Reading an antibody interface on a ribosome-associated heat shock protein

A loop glutamate, flanked by a proline and a lysine, stands out at this site because both chains of the starting antibody reach it. It belongs to our target, a ribosome-associated heat shock protein from Synergistales, implicated in recycling of the 50S subunit. Every structure and outcome here is computed, and none is measured.

Target sequence: MRLDKYLKLSCLVKRRSVAAEMIDAGAVRLNGRPVKPASDVSDGDIVSVAFPFRLVEARVISSDERALRRGEPAAEIVAERRLDPEKNPWDDQAESLQGGHK

Starting antibody Fv: VH: QVQLVESGGGVVRPGRSLRLSCAASGFTFSSYNMNWVRQAPGKGLEWVAYILYDGNKQYYRDSVKGRFTISRDDSKNTLYLQMNSLRTEDTAVYYCARRNSDIERYENTYKLKMVWGLGTTVTVSS VL: DIVMTQSPLSLSVTPGEPASISCRSSQSDDEIDGENGLDWYLQKPGHSPQLLIYLASERASGVPDRFSGSGSGTEYTLKISRVEAEDVGVYYCMQLHFFSYTFGQGTKLEIK

Numbering is sequential along each chain. Binder residues are marked heavy or light, and unmarked numbered residues belong to the target. The glutamate is E86, and its loop, D84 to P89, mostly faces the heavy chain. The light chain covers F51, P52 and F53, and both chains meet the helix bearing E21, M22 and A25. Each mutant is compared with the parent, the best design so far.

Introduced into this binder, light Y101→R is a predicted improvement for binding. This CDR-L3 tyrosine hydrogen bonds to E86, whereas arginine forms a salt bridge, and heavy N35 gains a hydrogen bond to the same glutamate. Pairing the charge plausibly outweighs the contacts that heavy Y110 loses along R82 to D84. This mutant becomes the parent.

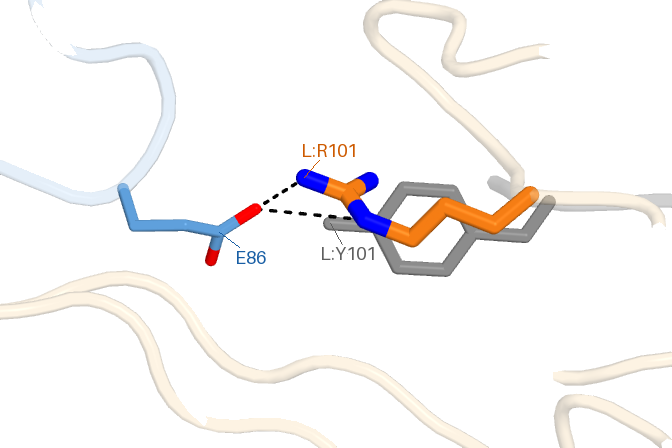
Light Y101→R beside target E86, with the old side chain gray, the new one orange and target residues blue. These views use one predicted model apiece and draw its polar contacts as dashes; the text counts only contacts that most of the models share.

As far as modelled binding goes, heavy L52→N / light F98→E is highly detrimental. In the parent, the CDR-H2 leucine rests on A25 and the CDR-L3 phenylalanine covers M22, A25, A27 and P52. The mutant cannot be placed reliably, so its contacts are unknown. Polar side chains probably suit this nonpolar patch poorly, though we cannot separate the swaps.

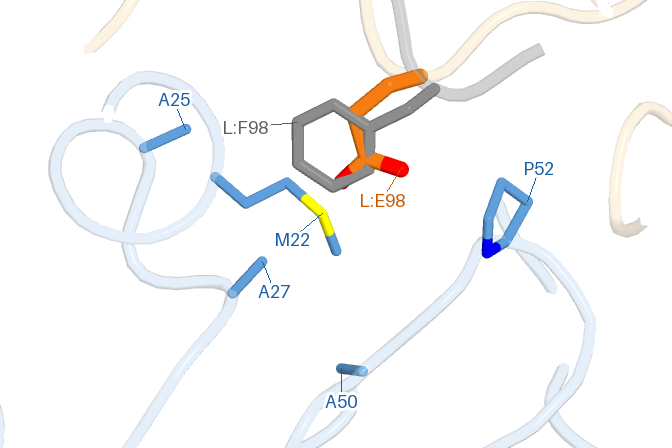
Light F98→E with target M22, A25, A27 and P52.

For light D33→G, the affinity prediction is essentially flat. This CDR-L1 aspartate touches the target in the starting design but has no stable partner in the current parent, and glycine only grazes L12 and F51. Losing the salt bridge from heavy K57 to E21 appears to cost little here. We keep the parent.

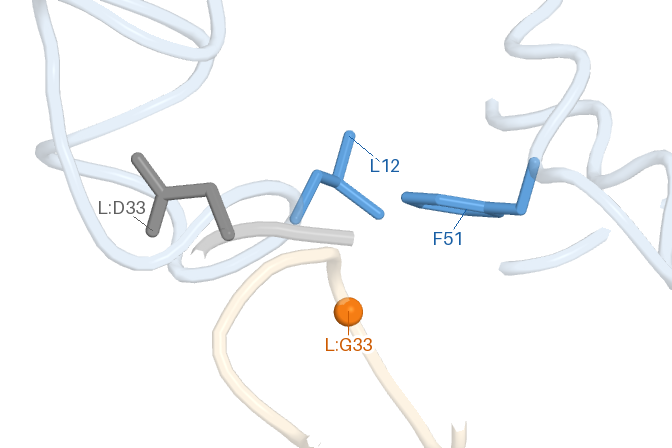
Light D33→G near target L12 and F51, with the old binder laid onto the new pose.

Light D33→G / light F98→L is expected to leave binding about as it is. The glycine backbone hydrogen bonds to R54, while leucine keeps M22 and P52 but gives up A25 and A27. Since the glycine alone is neutral, a smaller hydrophobic residue seems adequate at light 98. The parent stays.

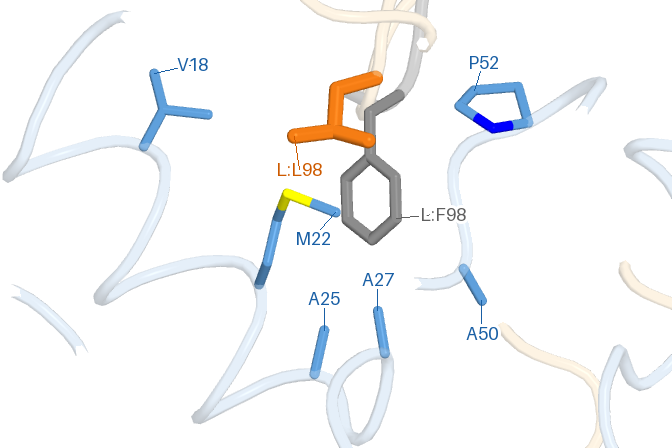
Light F98→L among target M22, A25, A27 and P52.

Introduced together, heavy N33→R / heavy Y53→N is a predicted setback for binding. Arginine in CDR-H1 preserves the backbone hydrogen bonds to P85 and E86. In CDR-H2, asparagine still meets N88 but loses the tyrosine's contact with P89. Aromatic rings sit well against proline, so that loss is a possible cause, although the arginine may contribute.

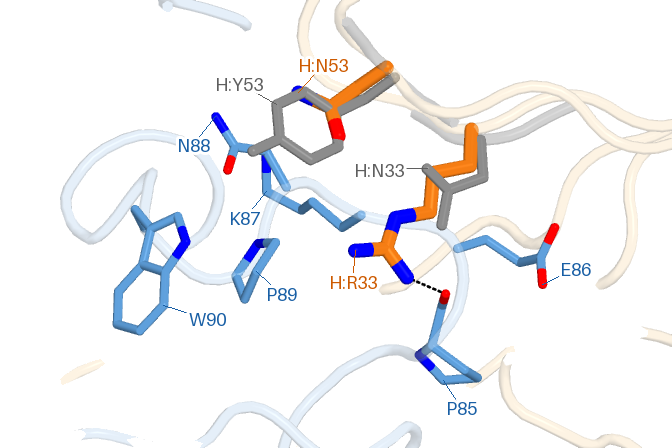
Heavy N33→R / heavy Y53→N along the target stretch from P85 to W90.

As far as binding the target goes, heavy Y53→I is computed to be strongly detrimental. The tyrosine lies against N88 and P89, and with isoleucine no dependable bound arrangement emerges. This single swap suggests that being hydrophobic is not enough here, and that the flat ring, perhaps with its hydroxyl, matters.

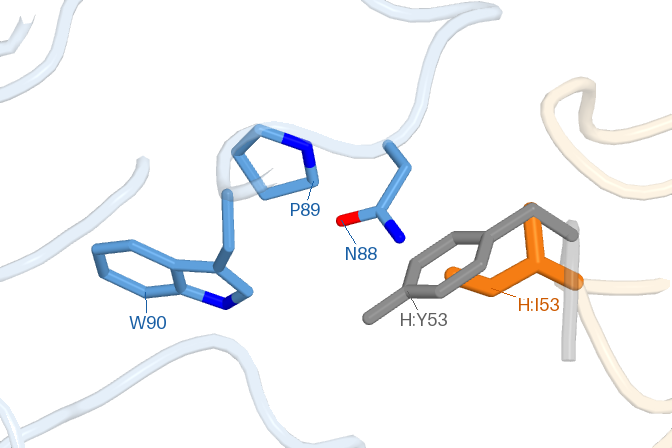
Heavy Y53→I with target N88, P89 and W90.

With heavy S31→N / heavy Y32→M / heavy K57→Y / light F98→Y, predicted affinity goes far down. Asparagine adds a hydrogen bond to N88, and methionine touches E86 as well as K87. However, heavy Y57 cannot keep the lysine's salt bridges to E21 and D24, and light Y98 leaves A25 and A27. The antibody shifts, and heavy N56 and heavy Y59 lose their hydrogen bonds to the helix. A loosened hold on that helix may explain the result.

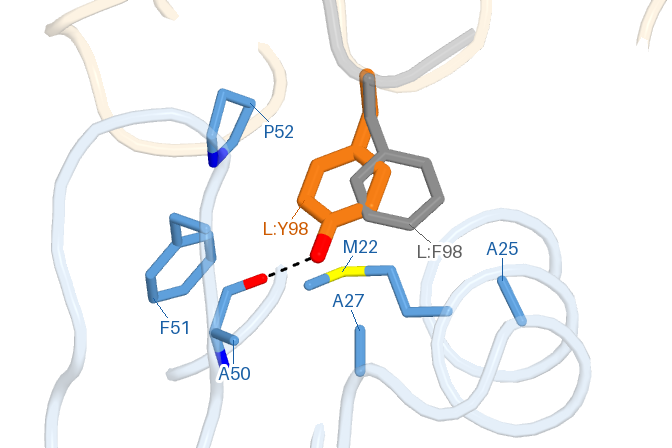
Light F98→Y near target M22, A25, A27 and P52.

Heavy S31→K / heavy Y32→R is expected to weaken binding. In CDR-H1, lysine replaces the serine's hydrogen bond to D91 with a salt bridge, and arginine pairs with D84 while staying against K87. These contacts look favorable and do not explain the outcome. A new salt bridge is no guarantee of a gain.

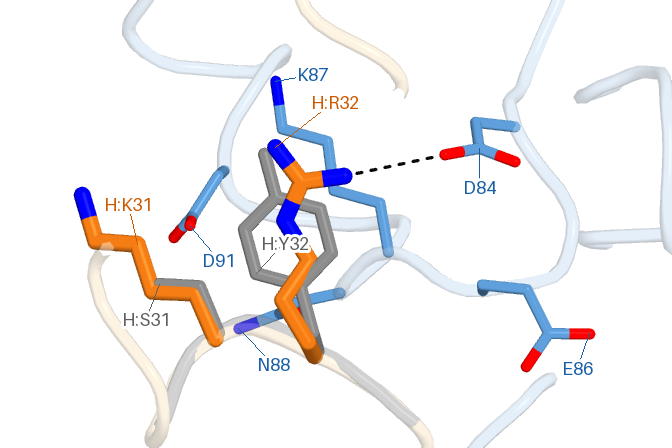
Heavy S31→K / heavy Y32→R with target D84, K87, N88 and D91.

Introduced into the parent, heavy N33→T / heavy R105→T / light D30→L / light L96→A is a large setback for predicted binding. Heavy T33 loses the hydrogen bond to the P85 backbone, and light L30 loses a backbone hydrogen bond to K14. Heavy 105 has no lasting contact either way. Alanine at light 96 gives up P52, F53 and P85, plausibly leaving a gap, but the blame cannot be assigned to one swap.

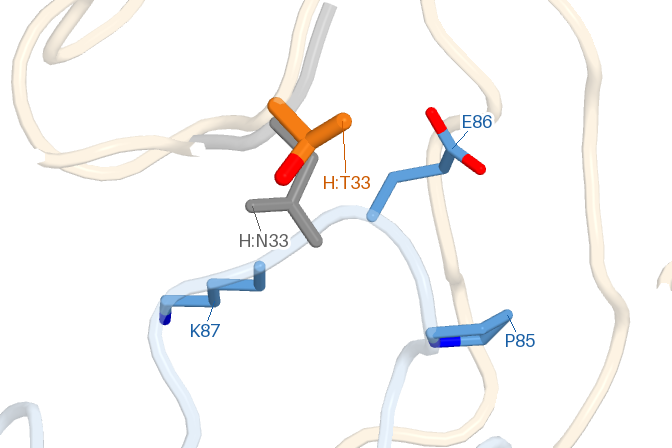
Heavy N33→T beside target P85, E86 and K87.

As far as computed binding goes, light G37→D is detrimental. The CDR-L1 glycine hardly reaches F53, whereas aspartate presses against it. Other contacts form, but heavy R99 leaves F53 and P85, and light L55 leaves R82. A carboxylate probably pays to shed water beside an aromatic ring that offers no compensating charge.

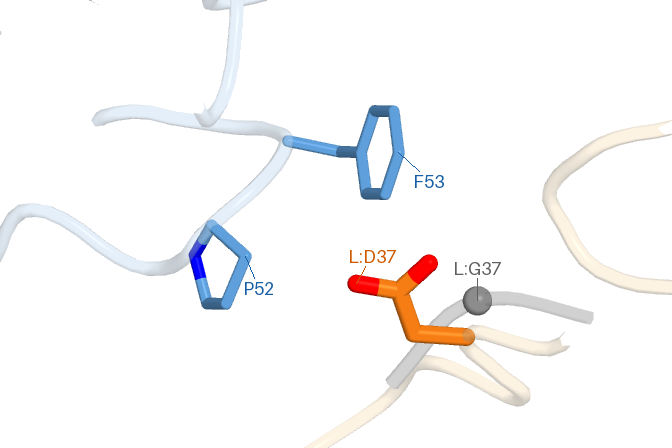
Light G37→D next to target P52 and F53.

For heavy S101→A / heavy L112→Y / light E31→D / light E35→D, the affinity prediction points up. In CDR-H3, marginal contacts become firm: alanine settles against D84, and tyrosine lies on D84 and P85 while hydrogen bonding to the backbone of L83 and D84. In CDR-L1, light D31 still only brushes R15, and light D35 retains the salt bridge to R54. The heavy swaps offer the likelier explanation, though none is isolated. All four carry forward.

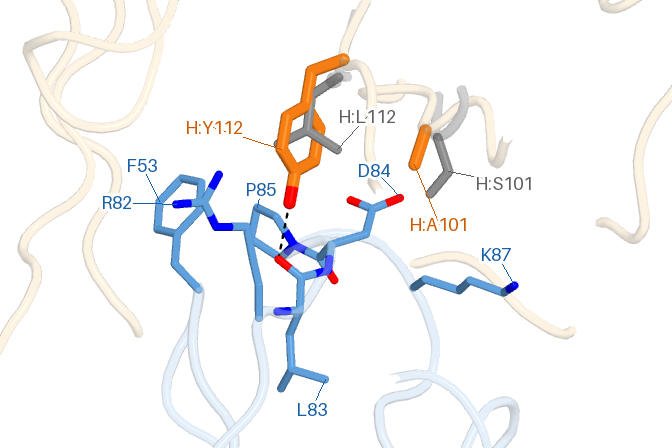
Heavy S101→A / heavy L112→Y with target F53, L83, D84 and P85.

Heavy Y32→Q / heavy Y59→H is expected to weaken binding greatly. Glutamine keeps K87 but loses E86. Histidine in CDR-H2 scarcely reaches E21, to which the tyrosine hydrogen bonds, and heavy K57 loses its salt bridge there too. Weakening the hold on loop and helix at once may be the cost.

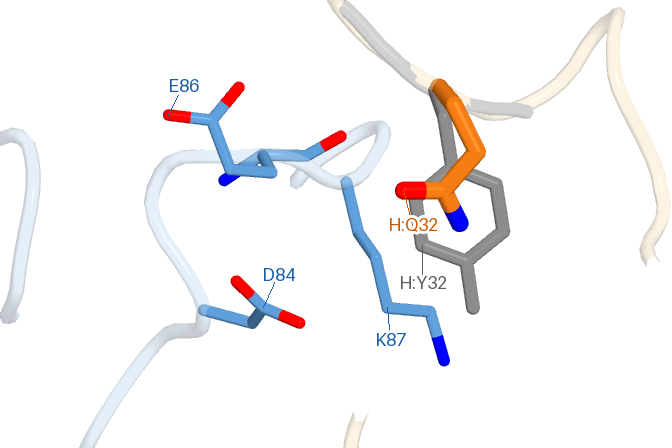
Heavy Y32→Q near target D84, E86 and K87.

Introduced into this binder, heavy N33→G / light F98→L is a modelled improvement for binding. Glycine gives up the hydrogen bond to P85 but keeps the backbone pairing with E86, which gains packing from heavy Y50 and a hydrogen bond from the heavy R99 backbone. Leucine holds M22 and P52, trading A25 and A27 for E21, while several polar links to the helix lapse. Since this leucine looks neutral in an earlier parent, extra room around E86 is a reasonable guess at the cause. Both swaps enter the parent.

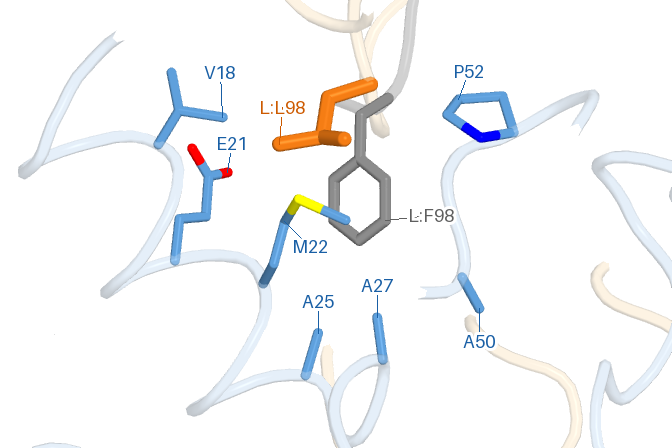
Light F98→L with target E21, M22, A25 and P52.

As far as binding the target goes, light D33→G / light F99→Y is predicted to be beneficial. Glycine only skims F51 and R54, both of which the aspartate now contacts. The CDR-L3 tyrosine covers E21 and A25 just as phenylalanine does, so the swapped residues explain little directly. The gain may come from light D35 and light L96, which close onto F53. This is the new parent.

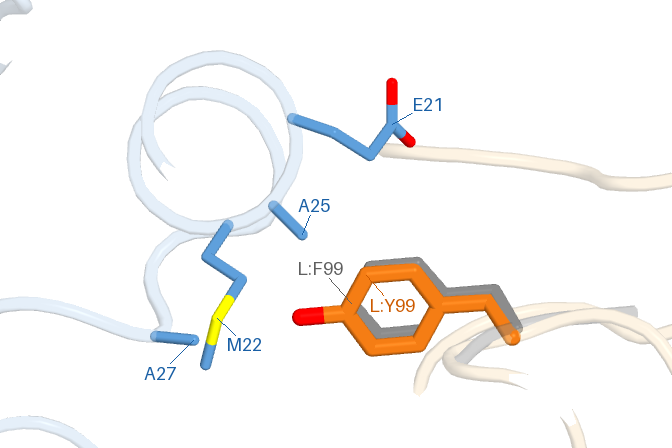
Light F99→Y beside target E21, M22, A25 and A27.

With heavy L52→Y, predicted affinity drops sharply. Leucine fits against A25, but the larger tyrosine makes only glancing contact with A25 and A27, and light L96 loses F53. The ring probably cannot settle where the compact side chain does, so we keep leucine.

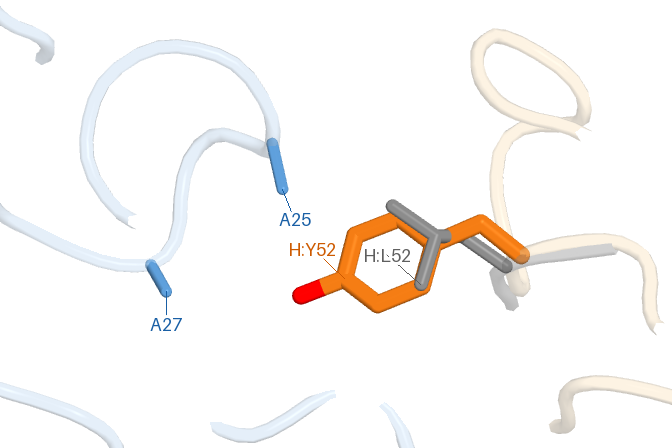
Heavy L52→Y near target A25 and A27.

Heavy Y32→D / heavy K57→G / heavy Y59→D / heavy A101→N is expected to weaken binding severely. Heavy D32 gains a salt bridge to K87, but heavy D59 puts a negative charge beside E21 in place of a hydrogen bond. Glycine largely gives up A25, and asparagine loses the alanine's contact with D84. Repulsion and lost packing together probably outweigh the new charge pair.

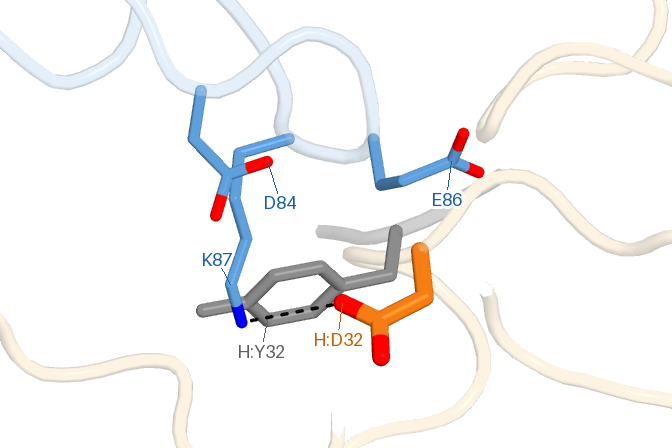
Heavy Y32→D with target D84, E86 and K87.

Introduced into the parent, light D31→E / light L98→F is a major predicted setback for binding. Both swaps restore starting residues. Glutamate keeps the salt bridge that aspartate now makes with R15 and also touches K14, while phenylalanine retains M22 and P52 and exchanges E21 for V18. These contacts do not account for so large a drop. What a position tolerates may depend on the swaps made around it.

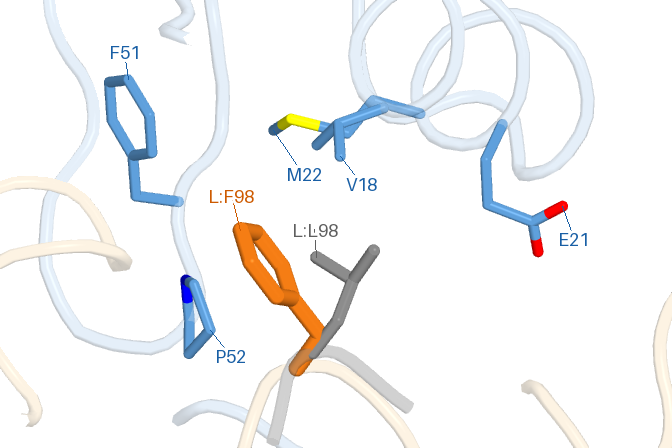
Light L98→F among target V18, E21, M22 and P52.

The best design overall therefore carries heavy N33→G / heavy S101→A / heavy L112→Y with light E31→D / light D33→G / light E35→D / light F98→L / light F99→Y / light Y101→R. It is predicted to bind far better than the start, and its interface is modelled with confidence.

Final sequence: VH: QVQLVESGGGVVRPGRSLRLSCAASGFTFSSYGMNWVRQAPGKGLEWVAYILYDGNKQYYRDSVKGRFTISRDDSKNTLYLQMNSLRTEDTAVYYCARRNADIERYENTYKYKMVWGLGTTVTVSS VL: DIVMTQSPLSLSVTPGEPASISCRSSQSDDDIGGDNGLDWYLQKPGHSPQLLIYLASERASGVPDRFSGSGSGTEYTLKISRVEAEDVGVYYCMQLHLYSRTFGQGTKLEIK

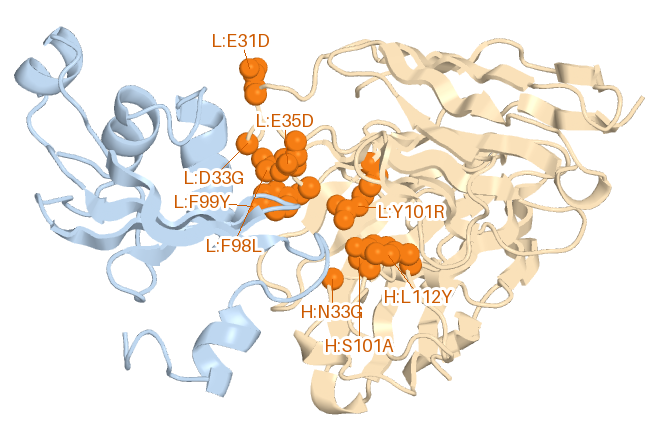
The whole final complex, with the target pale blue, the binder pale orange and side chains that differ from the start as orange spheres.

What does this target want from a binder? The predictions favor surrounding E86, with arginine at light 101 for its charge, heavy N35 as a hydrogen bond partner, heavy Y50 and heavy R99 alongside, and glycine at heavy 33 pairing with its backbone. Of the retained swaps, only the arginine shows a gain on its own. Along the same stretch, they favor tyrosine at heavy 53 against N88 and P89, tyrosine at heavy 32 against K87, serine at heavy 31 for N88 and D91, and alanine at heavy 101 against D84. The role of heavy Y112 is less certain, since its contacts do not persist in the final model.

On the nonpolar surface of M22, A25, P52 and F53, the predictions favor leucines at heavy 52, light 96 and light 98. Tyrosines at heavy 59 and light 99 meet E21, and aspartates at light 31 and light 35 pair with R15 and R54. The models argue against acids beside E21 or the nonpolar surface, a bulky ring at heavy 52, loss of the ring at heavy 53, and trading established CDR-H1 contacts for salt bridges simply because an opposite charge lies nearby.